The target is a eukaryotic protein containing a ribosomal protein eL8/eL30/eS12/Gadd45 domain: MRSGKVALGLKQTVKNLRANKAKMIIIASNTPALTKSEIEYYSMLAKTPVHHFAGSNNDLGTACGKYFRVSVLAVLDAGDSDILRSTAE

The starting binder is an antibody Fv: VH: EVQLVQSGAEVKKPGSSVKVSCKASGYSFRYSIFSWVRQAPGQGLEWMGEIFLILDTLYYAQKFQGRVTITADESTSTAYMELSSLRSEDTAVYYCAREPLGLSVPFAYWGQGTLVTVSS VL: NFMLTQPHSVSESPGKTVTISCTRSSGDIGSKEVQWYQQRPGSAPTTVIYKNNKRPSGVPDRFSGSIDSSSNSASLTISGLKTEDEADYYCQSYDSSLKSFVFGGGTKLTVL

The two are predicted to dock like this:
């Protein structure tokens, strides 16, 4: 098990961004433009890095071990502080 | 400083396996995607697969499915690629490449390459 | 599943402009981001363009990228050619049906 926790879906991602609990956001490639813009806006305000996943929401859901599609997720706990230093560029 | 340092050149016989290592420095190791790309002499670049560490997910090119194994060891910050059932056409330079999460630049950093020669 | 086709070679004089094409065989070129890599002899590739038209830090602004939906192609344009630009150039995209990255066949640029 990875040491980090994730929150799946748009609602949970926005909630955790607004609470400044998200350490990184991962967005699937086929995320609708309006949804992508909304997430990028909240991520900019929270100064949270965003990774654009090359696969679809089906692929991201499978990668998370789920039977459903995941368009966006928030990484809540990186397991150490290095991710923030490493992605700050 | 971001570096990817690969293991040295290898000469292999047909039917054997090779395991190439890629030691990474800079950025958090776990928050990266590591890919493997090969280049046969005088030929173009060919993607073999990747490991997306934070999601614990592997993707392999269909051509190599069943012969390639990509792994990583977080304790040594090292990614590995193993290719089995080697044939003469597997003679190539094997590169590792890294995308630190958040940069969103695919194949942002490349190792120096590892020449694998398969000869009888 | 698609292929990316590049001209085998192109040549042009120092100071001039060259354009290298990358044509997608099926599906829309604009549906996925295109990257471009430079590979000098004996060296690993390096990124010169990502996300269709963006330059990494350190890449001169004489390198530019574009997408043309009508010809279903991407282009790398290098203006003010220098002899140091002589290299192999590869385009790259992503194939969702195969869940794989795809590279073009490569183009050898000769600066005469």
């Amino acid at each position: 098990m990875r040491s980090g926790k994730v929150a799946l879906g748009l609602k949970q991602t926005v909630k955790n961004l607004r609470a400044n609990k998200a350490k990184m956001i991962i967005i699937a490639s086929n995320t609708p433009a309006l949804t992508k813009s909304e997430i990028e806006y909240y991520s900019m305000l929270a100064k949270t890095p965003v990774h654009h996943f090359a696969g679809s929401n089906n692929d991201l859901g499978t990668a998370c071990g789920k039977y459903f599609r995941v368009s966006v997720l928030a990484v809540l706990d990186a397991g150490d502080s290095d991710i923030l230093r490493s992605t700050a560029e | 400083e971001v570096q990817l340092v690969q293991s040295g050149a290898e000469v292999k016989k047909p039917g054997s396996s090779v395991k190439v290592s890629c030691k990474a420095s800079g950025y958090s190791f776990r928050y990266s995607i590591f890919s493997w790309v090969r280049q046969a002499p005088g030929q173009g670049l060919e993607w073999m697969g990747e490991i997306f560490l934070i999601l614990d997910t592997l993707y392999y090119a269909q051509k190599f499915q069943g012969r390639v194994t990509i792994t990583a060891d977080e304790s040594t910050s090292t990614a590995y690629m193993e290719l089995s059932s080697l044939r003469s056409e597997d003679t190539a330079v094997y590169y590792c490449a890294r995308e630190p999460l958040g940069l969103s630049v695919p194949f942002a950093y490349w190792g120096q390459g590892t020449l694998v020669t398969v000869s009888s | 599943n698609f292929m990316l086709t590049q001209p085998h070679s192109v040549s042009e004089s120092p100071g001039k402009t060259v354009t290298i094409s990358c044509t997608r065989s099926s599906g829309d070129i604009g549906s996925k981001e295109v990257q471009w890599y430079q590979q000098r002899p004996g060296s690993a590739p390096t990124t010169v363009i990502y996300k269709n038209n963006k330059r990494p830090s350190g890449v001169p602004d004489r390198f530019s990228g574009s997408i043309d939906s009508s010809s279903n192609s991407a282009s790398l344009t290098i203006s003010g050619l220098k002899t140091e630009d002589e290299a192999d150039y590869y385009c790259q995209s992503y194939d969702s049906s195969l869940k794989s990255f795809v590279f073009g066949g490569g183009t050898k640029l000769t600066v005469l």

Numbering runs sequentially along each chain. Binder residues are marked heavy or light, and all others belong to the target. Every structure and binding outcome here comes from a prediction model, and none from an experiment.

The site spans strand residues M24, I26, H51 and H52, the loop from F53 to G55, and a helix bearing D59 and A63. At the start, heavy F52 in CDR-H2 rests against I26, H51 and F53. In CDR-H3, heavy L101 lies on M24 and H51, and heavy S104 hydrogen-bonds to the H52 backbone. CDR-L3 covers A54, G55 and D59. Each variant is built on the running best and compared with it.

The first variant combines heavy Y27F with light Y94L, and it underperforms the start in silico. Heavy Y27 only grazes S86 and T87, whereas light Y94 lies against A54 and G55. The variant cannot be placed reliably on the target. Losing the light-chain ring is the likelier cause, though the pairing leaves this open.

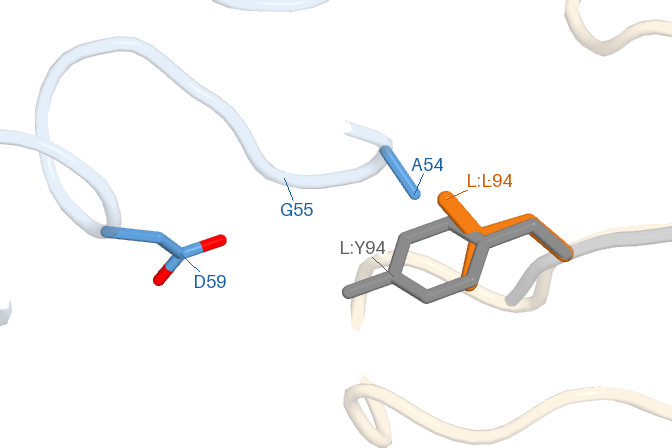
Light Y94L laid onto the earlier pose, with the old side chain gray, the new one orange and target A54, G55 and D59 blue. Here and below, any dashes link polar atoms that lie close in one sampled model; some don't hold up in repeat predictions, and the text doesn't count them.

Heavy Y59W is expected to give a stronger binder, and it is carried forward. The tyrosine merely brushes F53, D59 and A63, while the tryptophan settles against F53 and A63. Its larger ring system probably bridges the loop and helix more fully. Elsewhere, heavy S28 gains a contact with I83.

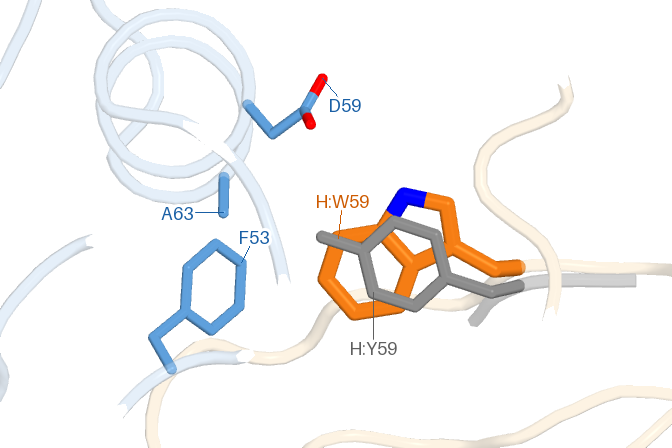
Heavy Y59W beside target F53, D59 and A63.

With heavy L101G, the design underperforms badly in silico. Leucine covers M24 and H51, but glycine has no side chain to offer, and no dependable pose emerges. Because this substitution stands alone, it points directly to the leucine's importance, probably as a nonpolar anchor on the strands.

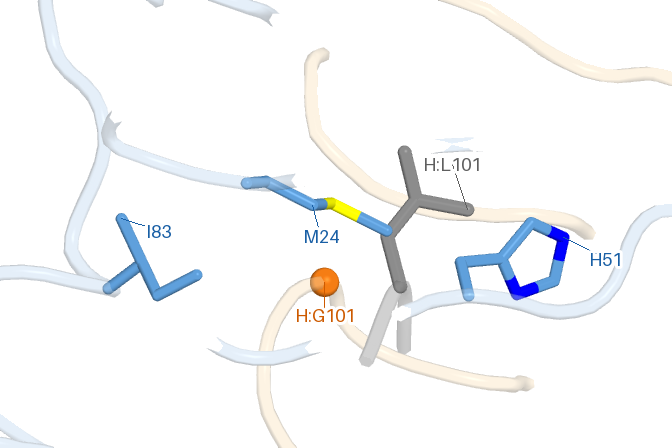
Heavy L101G beside target M24, H51 and I83.

Pairing heavy G102P with heavy S104K is expected to make a much weaker binder. The glycine skims M24, V50 and H51, and the serine both touches H52 and bonds to its backbone. The variant's placement is uncertain. Proline may distort the loop, or lysine may be too long for the serine's niche.

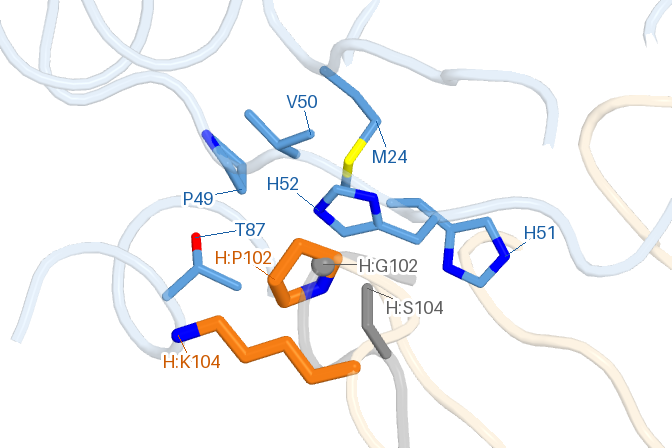
Heavy G102P and heavy S104K laid onto the earlier pose, near target M24, V50, H51 and H52.

Heavy F52L with light K99N underperforms by a wide margin in silico. In the running best, the phenylalanine sits on I26 and F53, and the lysine lies along D59. No trustworthy pose shows what replaces these contacts. Giving up either a broad aromatic face or a positive charge beside an aspartate could account for the result.

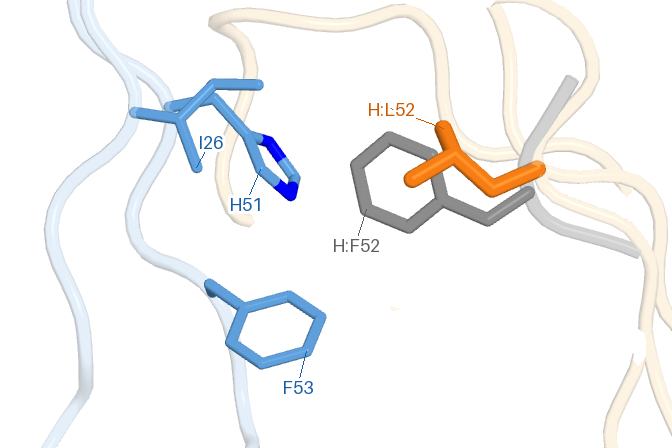
Heavy F52L laid onto the earlier pose, near target I26, H51 and F53.

A variant carrying heavy L55D and heavy D56Y is expected to be a far weaker binder. Heavy L55 shares a backbone-to-backbone hydrogen bond with M1, which heavy D56 only just reaches, and the variant has no reliable pose. A backbone bond says little about side-chain preference, but placing a charge near a largely nonpolar patch is a plausible cost.

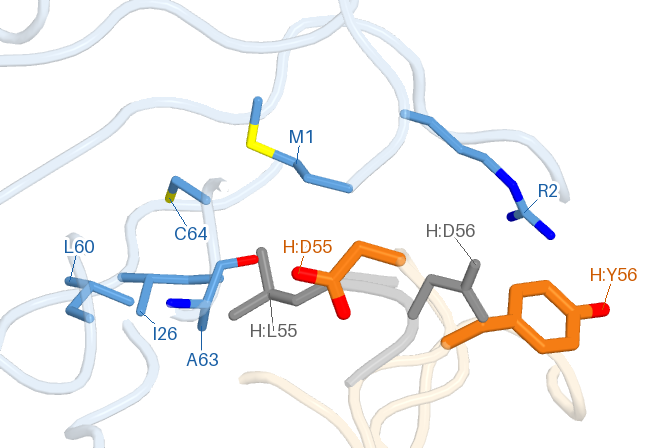
Heavy L55D and heavy D56Y laid onto the earlier pose, near target M1, I26, L60 and C64.

Heavy G102A outperforms the running best in silico and is kept. Alanine touches the target as lightly as glycine does, now at M24, P49 and V50. Next door, however, the heavy L101 backbone gains a hydrogen bond to H51, while heavy E99 loses its contact with that histidine. The methyl group may steady the loop in a useful shape without the constraints of a proline ring.

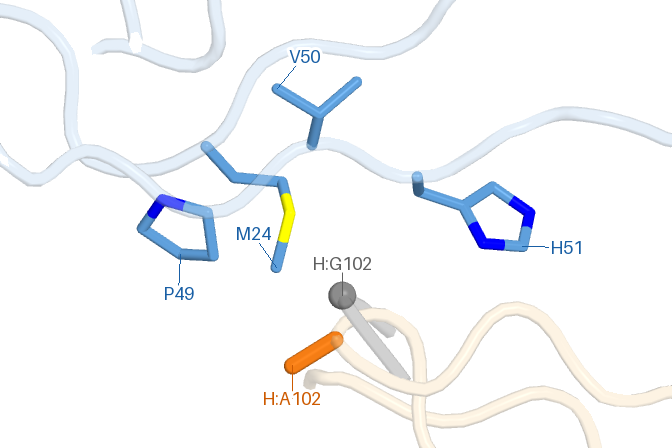
Heavy G102A beside target M24, P49, V50 and H51.

Together, heavy T57S and light S31D are expected to yield a stronger binder, so both stay. Serine still rests on A63 but lacks the threonine's hydrogen bond to its backbone. Light position 31 makes no lasting contact before or after. Around D59, heavy W59 and light Y94 gain packing and light S96 gains a hydrogen bond, while light K99 loses its contact. Light K32 also releases S29. Closer engagement of D59 may explain the gain, but neither substitution can be credited alone.

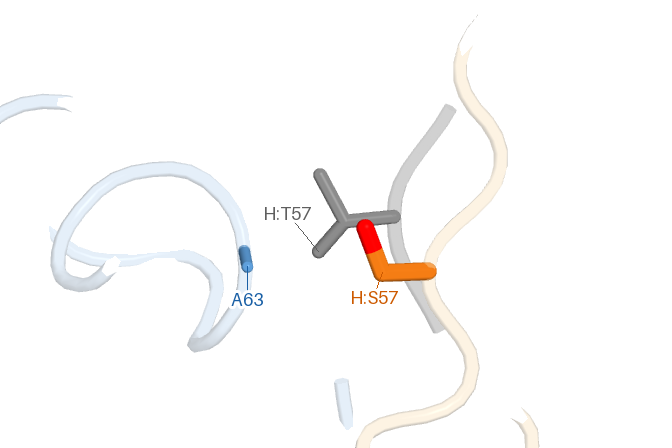
Heavy T57S beside target A63.

At the same position, heavy S57L underperforms sharply in silico. Leucine still meets A63, but the pose shifts. Light Y94 and light S96 lose their hydrogen bonds to D59, the tyrosine also loses its packing there, and light K32 regains S29. Since serine and threonine both fit, the inference is that a bulkier residue levers the antibody away from D59.

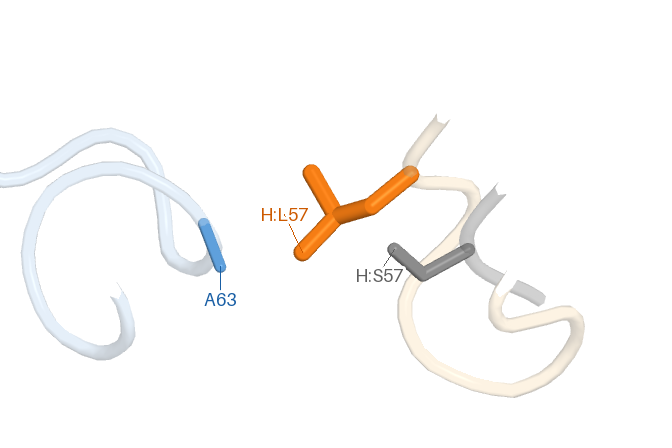
Heavy S57L beside target A63.

The variant with heavy I54V and light K32S outperforms in silico and becomes the running best. Valine keeps the isoleucine's contact with V75, and serine gives up the lysine's faint contacts with S29 and A54. These small differences do not explain the improvement.

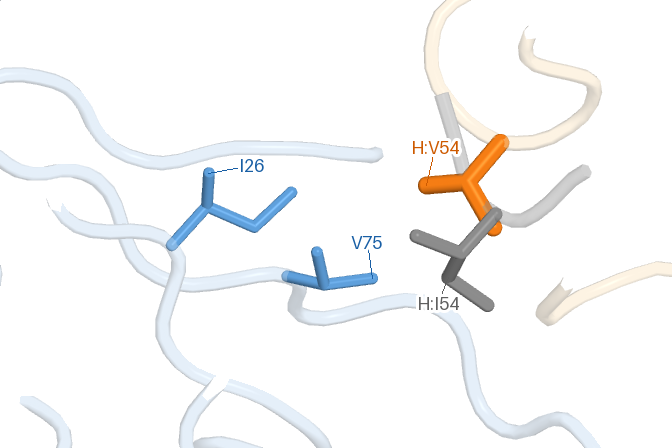
Heavy I54V beside target I26 and V75.

A much weaker binder is expected from heavy L101I plus heavy S104Q. The original residues pack against M24, H51 and H52 and hydrogen-bond to both histidines, whereas the variant finds no convincing pose. Isoleucine branches closer to the backbone than leucine, and glutamine is longer than serine, so either could spoil a close fit along the strand.

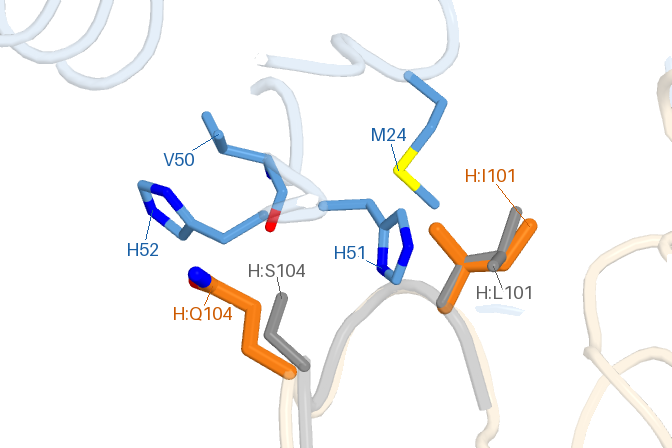
Heavy L101I and heavy S104Q laid onto the earlier pose, near target M24, V50, H51 and H52.

Heavy Y31H combined with light S96V greatly underperforms in silico. The tyrosine lies on M24 and V75, while histidine instead contacts A78 and bonds to the D77 backbone. Valine has no hydroxyl to keep the serine's hydrogen bond to D59. Light Y94 loses its bond to D59 too, and heavy L55 leaves I26 and C64, although heavy R30 gains G79. The new contacts apparently cannot offset losses on both chains.

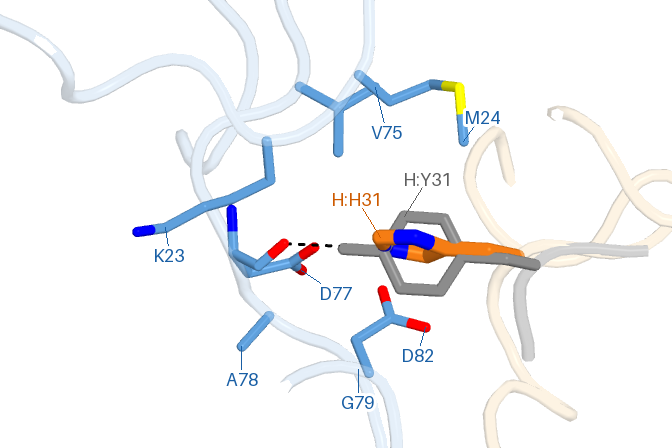
Heavy Y31H beside target M24, V75, D77 and A78.

With heavy R30N and heavy S104T, the binder is expected to be weaker. Asparagine grazes R2, where arginine has no stable contact. Threonine preserves the serine's interactions with H52 and adds a hydrogen bond to H51. Yet light Y94 no longer packs against D59, nor light K99 against T62, so a local gain may be outweighed by distant losses.

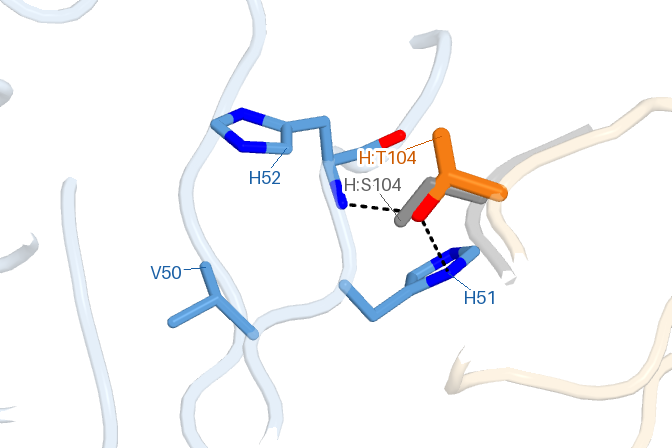
Heavy S104T beside target V50, H51 and H52.

In silico, heavy S28D with heavy L101Y underperforms severely. The serine has no persistent contact in the running best, while the leucine holds M24 and H51. The variant cannot be positioned with confidence, and a reasonable guess is that tyrosine is too large for the leucine's place.

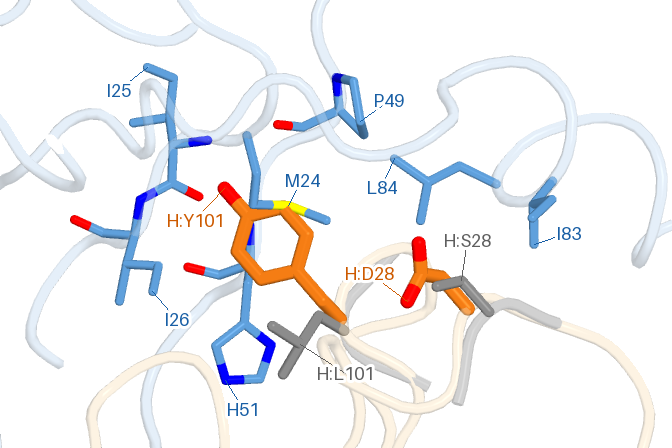
Heavy S28D and heavy L101Y laid onto the earlier pose, near target M24, I26, H51 and I83.

Heavy S28I alone performs about the same in silico and is not adopted. Neither side chain engages the target consistently, so the added nonpolar surface probably has little to bury itself against.

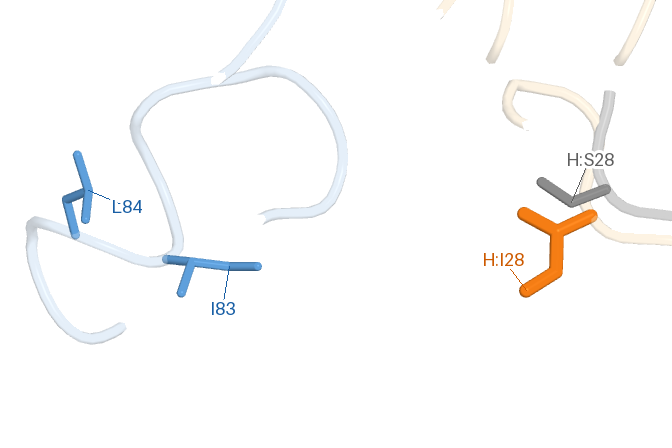
Heavy S28I beside target I83 and L84.

Heavy Y27W with heavy L101Q is expected to produce a far weaker binder. Heavy Y27 has no sustained contact to lose, but glutamine puts a polar amide where leucine meets M24 and H51. That is the more likely culprit, although no reliable pose is available to support it.

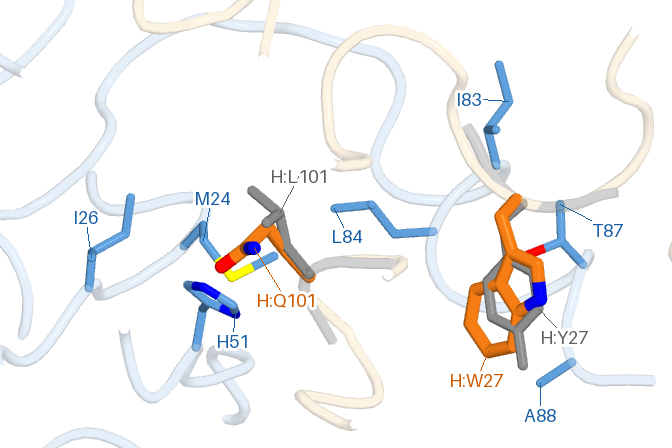
Heavy Y27W and heavy L101Q laid onto the earlier pose, near target M24, H51, I83 and T87.

The overall best design carries heavy I54V, heavy T57S, heavy Y59W, heavy G102A, light S31D and light K32S. It far outperforms the start in silico, and its interface is predicted with confidence.

Its sequence is: VH: EVQLVQSGAEVKKPGSSVKVSCKASGYSFRYSIFSWVRQAPGQGLEWMGEIFLVLDSLWYAQKFQGRVTITADESTSTAYMELSSLRSEDTAVYYCAREPLALSVPFAYWGQGTLVTVSS VL: NFMLTQPHSVSESPGKTVTISCTRSSGDIGDSEVQWYQQRPGSAPTTVIYKNNKRPSGVPDRFSGSIDSSSNSASLTISGLKTEDEADYYCQSYDSSLKSFVFGGGTKLTVL

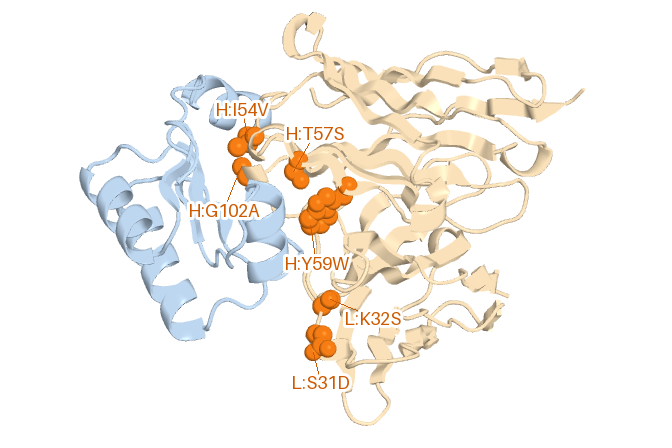
The whole final complex, with the target pale blue, the binder pale orange and the side chains that differ from the start as orange spheres.

Against this target, the predictions favor nonpolar cover over the strands and their neighbors. Heavy L101 on M24 and H51 is the clearest case, since every variant replacing it fares far worse, although only glycine is tested alone. Around it, aromatic heavy Y31 covers M24 and V75, and heavy F52 covers I26, H51 and F53. Aliphatic heavy V54 meets V75, and heavy L55 meets I26 and C64. At heavy position 59, beside F53 and D59, tryptophan is preferred to tyrosine.

The predictions also favor small residues where the fit appears close: heavy S57 at A63, heavy A102 beside the strands and heavy S104 bonded to the H52 backbone. On the helix, D59 is best served by hydrogen bonds from light Y94 and light S96 and a salt bridge from light K99, with light F101 resting on A54 nearby. The changes to avoid are replacing heavy L101, adding bulk at heavy position 57 and, less certainly, enlarging heavy S104, putting a charge at heavy position 55 or loosening the light chain's hold on D59.